Biochemist: The target is a bacterial DUF2442 domain-containing protein, possibly just one domain of it, and the binder is a 91-residue minibinder.

Target sequence: MYKGVIEVKPLEDFKLDLKFENGERRVFDLSRYLNKGKFAELKNMQMFNSARVAFDSVEWANGIDIDPETLYNESKCF

Starting binder sequence: SARLMRALEAVMRVLKDRLDSADLSEEDFSGAKAAWFMLYRSIKELILSGRLTKEAIRENFDAYIRVLKENGAPQEAVDLARLGAEILAAQ

Predicted complex (target, then binder):
């Protein structure tokens, strides 16, 4: 089931507050990605806080992104 | 390049709008939208690495069109994808 991201808010501890087009709010934990390639650049707070919604996903200023299915499937609801 | 990225983003928005308006089952829509995002990511990576070619554009858009057809997308979505490939290749 495809669920696009419509809002993102960077949180503390490398977490993202996500709102999906189906109305769900979920929290995505980026910690496991911080040792993988260009994702390591997100350890810089300015870069991490650059998170924006782009094309149903989340994209950062350095051009990396996480696809919508990964964001939904690996996030947790409250 | 900034010009190529702007062209890609414009094309992807048009393709998204057409797909979002299509009358597809949830499964067919999900398959098509996943392919739409993979098309965006693949071309973006080629632009940002300086490796985008007309052949790479054709190959990536052909793969997307194949998924559209497999998921029953309307012909208008396929036609827009072909136009998008032409617009991007003309940059």
């Amino acid at each position: 089931m495809y669920k696009g991201v419509i809002e993102v808010k960077p949180l503390e501890d490398f977490k993202l507050d996500l709102k999906f087009e189906n109305g769900e709010r979920r929290v995505f934990d980026l910690s496991r990605y911080l040792n993988k390639g260009k994702f390591a650049e997100l350890k810089n707070m300015q870069m991490f806080n650059s998170a924006r919604v782009a094309f149903d996903s989340v994209e950062w200023a350095n051009g990396i992104d996480i696809d919508p299915e990964t964001l939904y499937n690996e996030s947790k609801c409250f | 390049s900034a010009r190529l990225m702007r062209a890609l983003e414009a094309v992807m928005r048009v393709l998204k709008d057409r797909l979002d308006s299509a009358d597809l089952s949830e499964e067919d829509f999900s398959g098509a939208k996943a392919a739409w995002f993979m098309l965006y990511r693949s071309i973006k990576e080629l632009i940002l690495s300086g490796r985008l070619t007309k052949e790479a554009i054709r190959e990536n858009f052909d793969a997307y069109i194949r998924v559209l057809k497999e998921n029953g997308a309307p012909q208008e979505a396929v036609d827009l994808a072909r136009l998008g490939a032409e617009i991007l290749a003309a940059q």

What is the site like?

Structural biologist: It is mostly loops and strands, including the target's aromatic Y2 and F55 and its acidic D56, E59, D65 and D67. From the binder's first helix, E9, M12 and R13 lie against F55. From the second, W36 and Y40 also meet F55, F37 rests near P68, and K33, R41 and K44 pair with the acids. All structures and outcomes here are computed predictions, not measurements. Each design is compared with the reference, the best so far, beginning with the starting binder.

Biochemist: Does M12I do anything to binding at all?

Structural biologist: Yes, it is predicted to weaken it greatly. The binder's M12 lies against the target's F55, and with isoleucine the model cannot place the binder reliably. A stiffer, branched side chain may fit less easily in this particular binder, but there is no dependable structure to check that against.

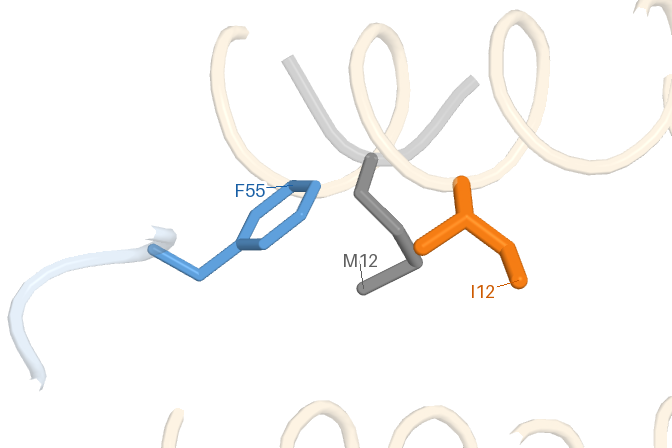
M12I beside the target's F55, with the old side chain gray, the new one orange and target residues blue. Each close-up shows one of several predicted models, with close polar atoms joined by dashes; only those that persist from model to model count as bonds in the text.

Biochemist: Does R41N make the binder stick better?

Structural biologist: No, predicted binding is much worse. The binder's R41 forms salt bridges with the target's D65 and D67, and the variant has no trustworthy docked position. Asparagine is short and neutral, so it presumably offers neither the reach nor the charge these aspartates favor.

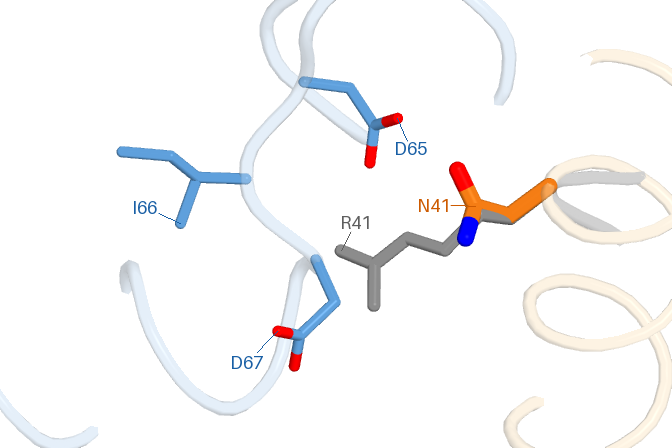
R41N laid onto the earlier design's pose, with the target's D65, I66 and D67.

Biochemist: What's the binding verdict on F29R?

Structural biologist: Favorable: much stronger predicted binding. The binder's F29, in the second helix, only grazes the target's Y2, and arginine makes no lasting contact. Nearby, the binder's K33 switches its salt bridge from the target's D56 to E21. Extra positive charge may suit an acidic site, but the contacts don't explain so large a gain. This design becomes the reference.

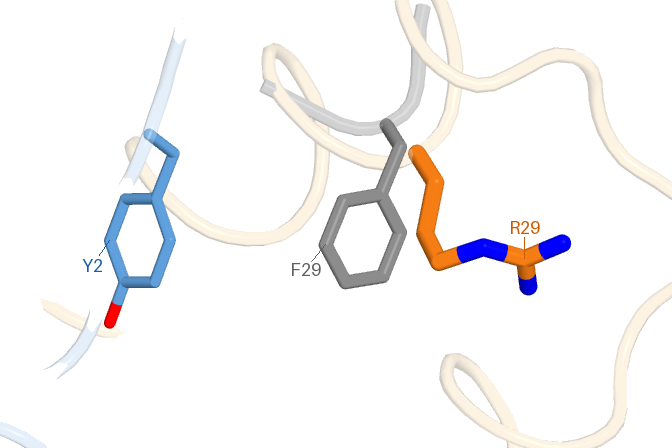
F29R, shown with the target's Y2.

Biochemist: With R29 in place, is binding better after M12I, or not?

Structural biologist: Not better; it is essentially unchanged in the prediction. Isoleucine rests on the target's F55 as methionine does, and the binder's K33 regains its salt bridge with D56. So isoleucine can fill this position, and its earlier cost evidently depends on the rest of the binder. The reference keeps M12.

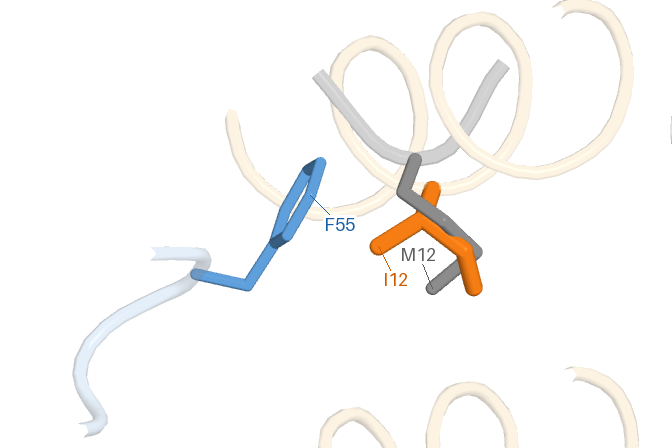
M12I in the R29 binder, next to the target's F55.

Biochemist: Which direction does the affinity move with E26V and R41N together?

Structural biologist: Sharply downward, in the model. The binder's E26 only brushes the target's M1, whereas R41 pairs with D65 and D67, and the variant has no convincing bound arrangement. R41N alone is very costly in the starting binder, so it may suffice here, leaving the effect of E26V unknown.

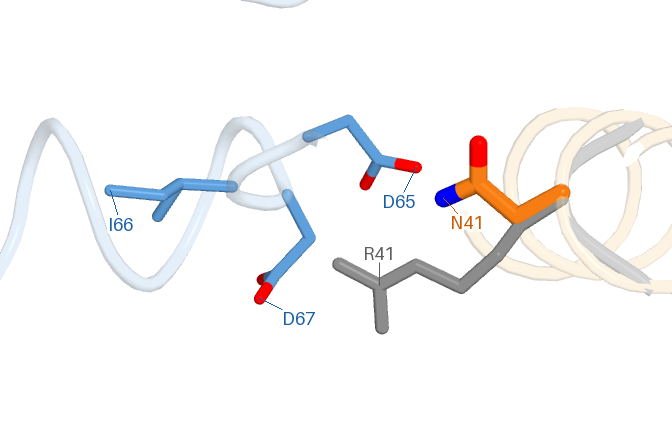
R41N from this design, laid onto the earlier pose near the target's D65, I66 and D67.

Biochemist: Briefly: E26S plus Y40V, and binding?

Structural biologist: They are predicted to impair it severely, and no reliable complex emerges. The binder's Y40 lays its ring against the target's F55 and hydrogen-bonds to E59, while valine has neither ring nor hydroxyl. That looks more serious than losing E26's glancing contact with M1, but the substitutions aren't separated.

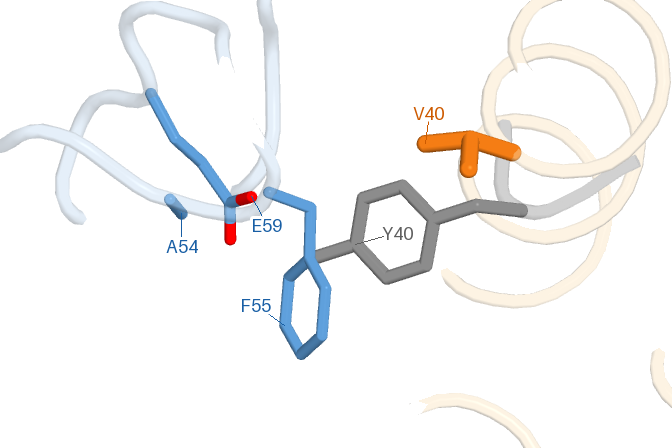
Y40V laid onto the earlier design's pose, with the target's A54, F55 and E59.

Biochemist: Does G31N do anything to binding?

Structural biologist: Not really, it's predicted to be neutral. Neither glycine nor asparagine at this spot in the second helix keeps in contact with the target. The binder's L48 picks up a contact with the target's G63, without evident benefit, and the reference stays.

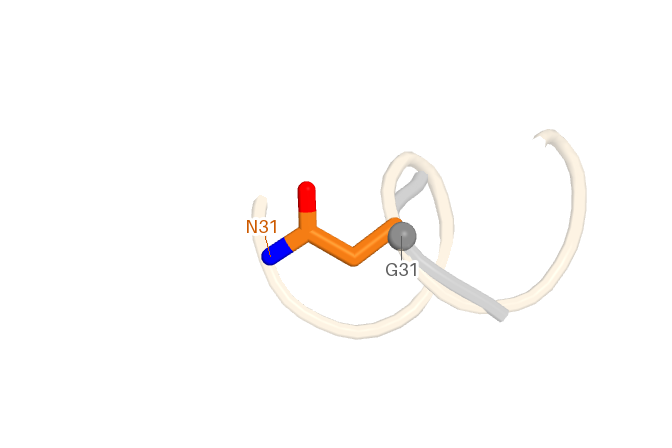
G31N, with no target residue close enough to be drawn.

Biochemist: Do E9W and K44H together make the binder stick better?

Structural biologist: No, they make predicted binding far worse, with no dependable placement on the target. The binder's E9 lies on the target's F55, and K44 forms salt bridges with E59 and D65 while hydrogen-bonding to the G63 backbone. Histidine is shorter than lysine and mostly uncharged, and tryptophan adds considerable bulk. Either could be responsible.

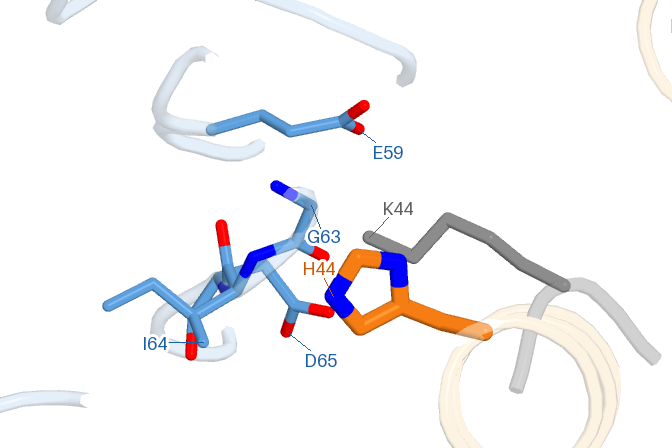
K44H laid onto the earlier design's pose, among the target's E59, G63, I64 and D65.

Biochemist: What's the verdict on E27R?

Structural biologist: Indifferent: no real change in predicted binding. The binder's E27 scarcely reaches the target's M1, and arginine finds no regular partner, although the binder's S30 now rests against Y2. Adding positive charge is apparently not enough in itself, so the reference keeps E27.

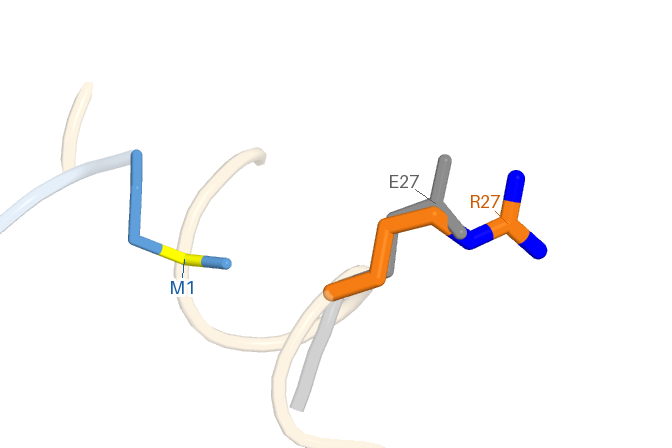
E27R near the target's M1.

Biochemist: Is binding better after F37V, or not?

Structural biologist: It's plainly worse in the prediction. The binder's F37 spreads across the target's S57, D67 and P68. Valine keeps P68 and touches Y2, but gives up S57 and D67. Both side chains are hydrophobic, so the ring's size and flat shape probably matter for covering this patch.

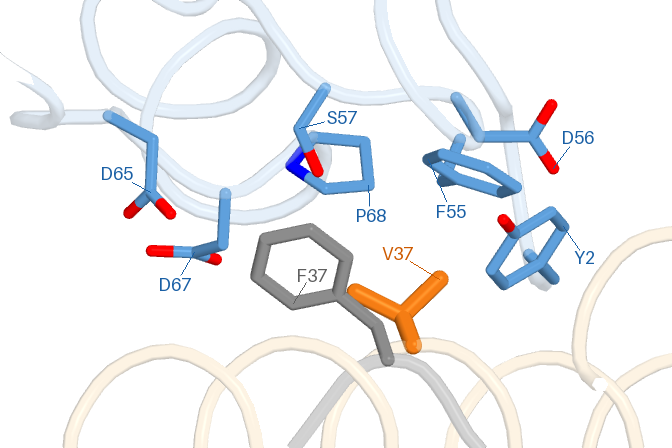
F37V with the target's Y2, F55, D56, S57, D65, D67 and P68.

Biochemist: Which way does the affinity move with K44Y?

Structural biologist: Steeply downward, as modelled, and the binder's position becomes uncertain. The binder's K44 holds a positive charge between the target's E59 and D65 and donates a hydrogen bond to the G63 backbone. Tyrosine can hydrogen-bond but cannot form salt bridges. Together with the design containing K44H, this suggests a need for a flexible, charged side chain.

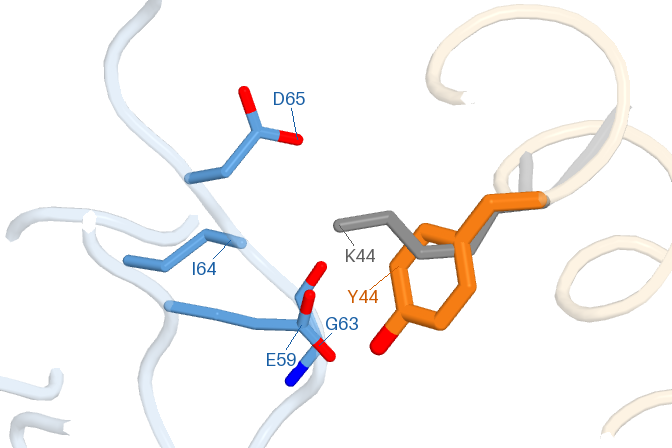
K44Y laid onto the earlier design's pose, with the target's E59, G63, I64 and D65.

Biochemist: Briefly: E45N and binding?

Structural biologist: It clearly improves predicted binding. Neither residue at position 45, in the second helix, makes sustained contact with the target, so contacts don't account for it. Removing a negative charge beside the binder's K44 might ease the approach to the target's acids. This design, with R29 and N45, is the new reference.

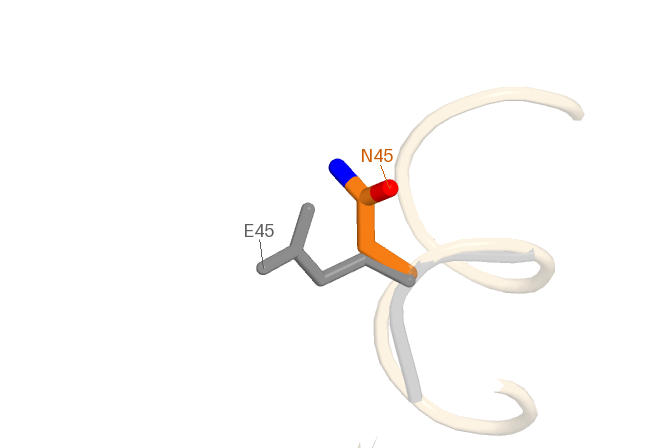
E45N, with no target residue near enough to be shown.

Biochemist: Do M12I and W36P together do anything to binding?

Structural biologist: Yes, they clearly strengthen it in the prediction. Position 12 still rests on the target's F55, while proline gives up W36's contacts with F55 and D56. The binder's K16 now reaches F55, and its E9 forms a salt bridge with the target's R52, though close to the like-charged E59. The binder's S30 loses its hydrogen bond to the Y2 backbone, and F37 loses D67.

Proline usually disturbs a helix, but removing the bulky tryptophan may let the first helix settle differently. M12I is neutral in an earlier reference, which hints at W36P, though that substitution never appears alone. Both carry forward into the reference.

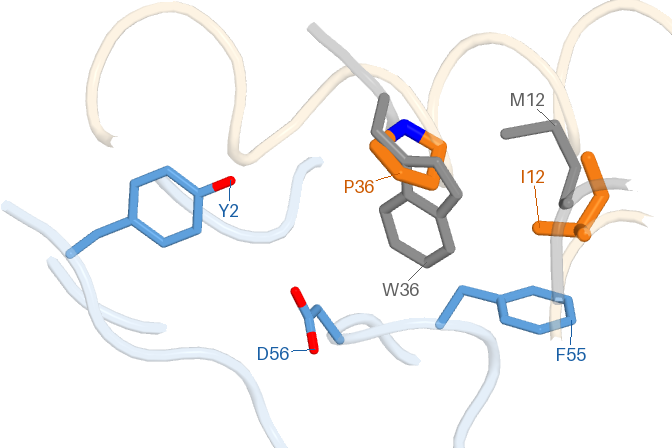
W36P and M12I with the target's Y2, F55 and D56.

Biochemist: Does I12D make the binder stick better?

Structural biologist: No, predicted binding is far worse, and the model finds no credible docking. The binder's I12 offers a hydrophobic surface to the target's F55. Aspartate would put a short, charged group against that ring, probably at a high cost in lost hydration.

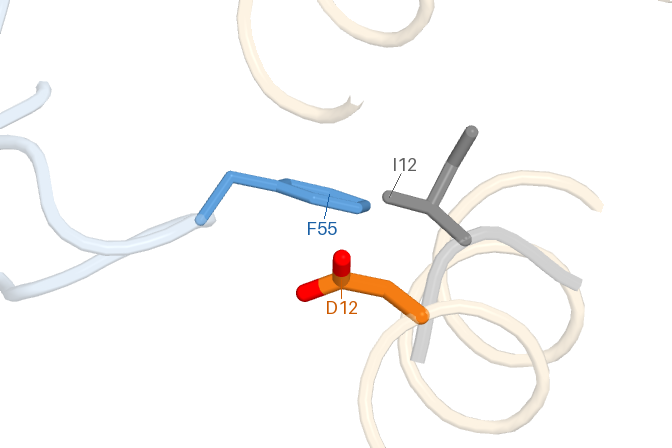
I12D beside the target's F55.

Biochemist: What's the binding verdict on R41L?

Structural biologist: Unfavorable: much weaker predicted binding, with no well-defined complex. The binder's R41 lies along the target's D65 and forms salt bridges with it and D67. Leucine could supply packing but no charge. Since polar asparagine also fares badly, the common loss seems to be a long, positive side chain.

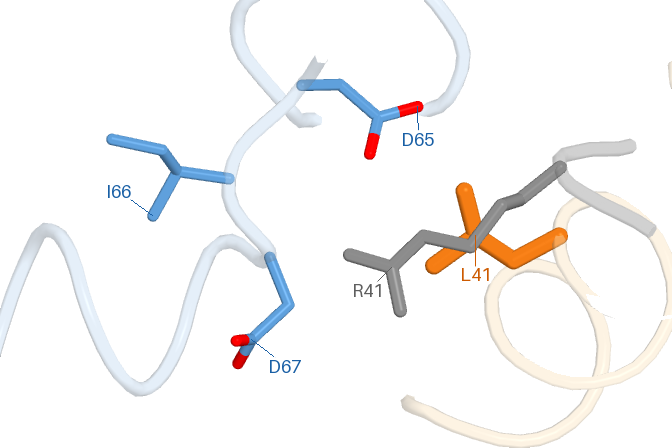
R41L laid onto the earlier design's pose, facing the target's D65, I66 and D67.

Biochemist: Is binding better after I12L, or not?

Structural biologist: Not better; predicted binding is about the same. Leucine sits against the target's F55 just as isoleucine does. The binder's F37 trades F55 for D67, while K16 no longer rests on D56, nor R29 on M1. In this background either hydrophobic shape seems to serve, and the reference retains I12.

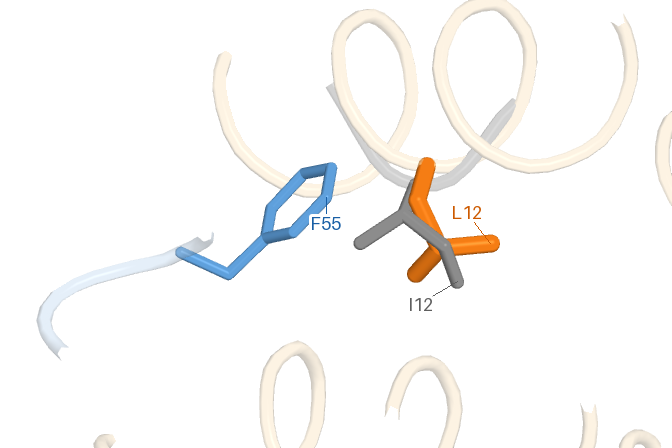
I12L next to the target's F55.

Biochemist: Which direction does the affinity move with K33E?

Structural biologist: Downward by a wide margin, in the prediction. The binder's K33 runs along the target's M1, Y2 and K3 and pairs with E21. Glutamate still touches Y2 and hydrogen-bonds to its backbone, but the rest is gone. The binder's R29 and S30 also leave M1, and K16 stops resting on D56, while F37 gains D67. Reversing the charge near E21 is a likely cause.

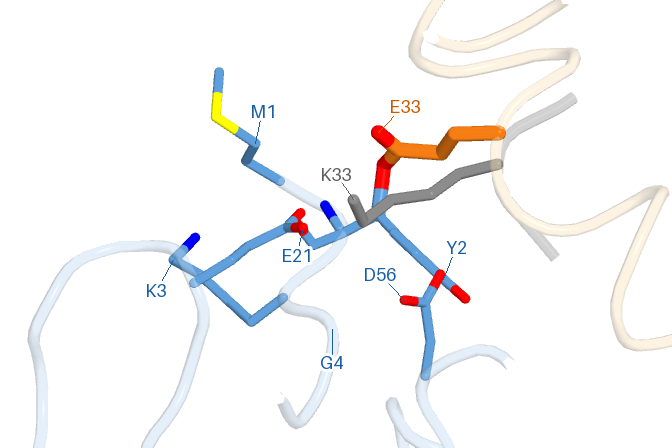
K33E with the target's M1, Y2, K3, G4, E21 and D56.

Biochemist: Briefly: E9H and binding?

Structural biologist: It heavily impairs predicted binding. Histidine lies on the target's F55 but gives up E9's salt bridge with R52. New contacts from the binder's A34, F37 and L48 come with losses at K16, R29 and S30. The pairing with R52 appears to be worth more than relief from any repulsion by the target's E59.

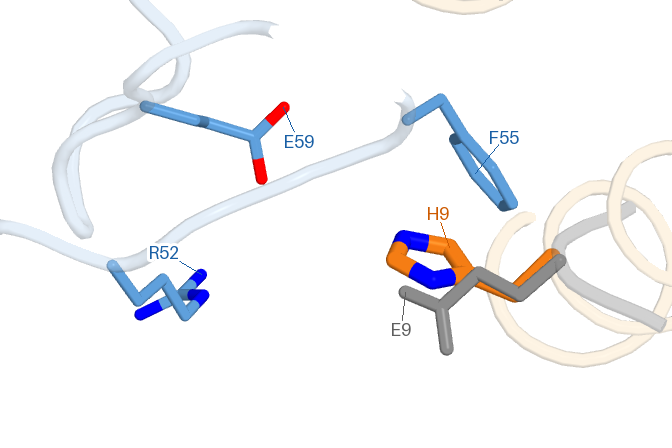
E9H with the target's R52, F55 and E59.

Biochemist: Does E9I do anything to binding?

Structural biologist: Yes, it is predicted to weaken it greatly. The binder adopts a different pose, with isoleucine against the target's P68 and no salt bridge to R52. As with histidine, hydrophobic contact doesn't seem to replace that charge pair, which may help set the binder's orientation.

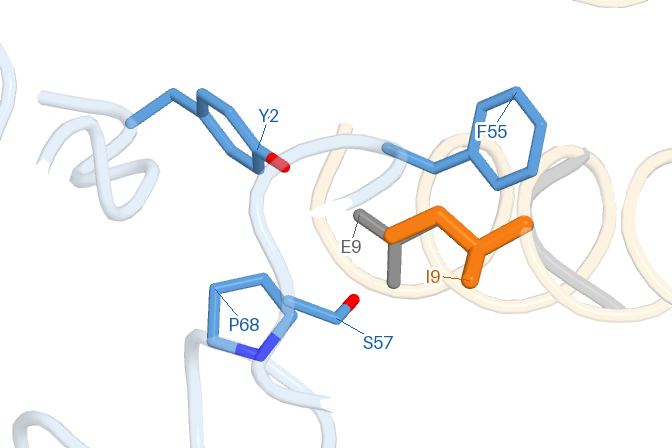
E9I with the old binder laid onto the new pose, showing the target's Y2, F55, S57 and P68.

Biochemist: Which design is best overall?

Structural biologist: The one carrying M12I, F29R, W36P and E45N. Its interface is modelled with confidence, and its predicted binding is far better than the starting binder's.

Final binder sequence: SARLMRALEAVIRVLKDRLDSADLSEEDRSGAKAAPFMLYRSIKNLILSGRLTKEAIRENFDAYIRVLKENGAPQEAVDLARLGAEILAAQ

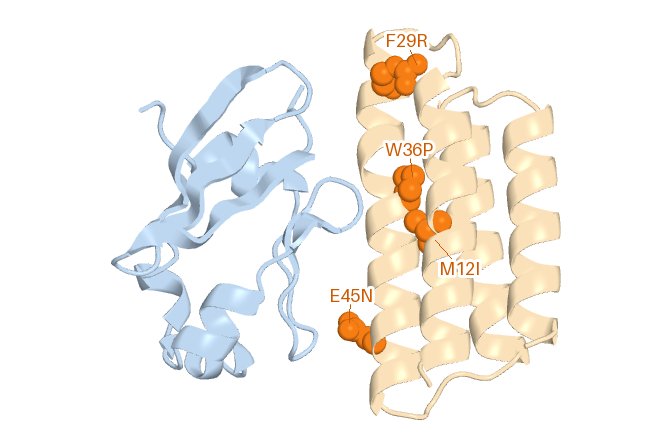
The whole final complex, with the target pale blue, the binder pale orange and side chains that differ from the start as orange spheres.

Biochemist: So what does this target want from a binder?

Structural biologist: The predictions favor long, positive side chains facing its acids: the binder's R41 at D65 and D67, K44 at E59 and D65, and K33 at E21. They also favor the opposite pairing, the binder's E9 with the target's R52.

Around the target's F55, they favor a hydrophobic residue at binder position 12, isoleucine or leucine in the final background, accompanied by R13, K16 and Y40. The binder's F37 supplies a broad ring reaching P68. Y40 also hydrogen-bonds to E59, though its own contribution isn't isolated. R29, N45 and P36 paired with I12 are favored for less certain reasons, while positions 27 and 31 tolerate the substitutions seen.

The predictions argue against uncharged replacements at 9, 41 or 44, an acid at 12 or 33, and shrinking the ring at 37 to valine.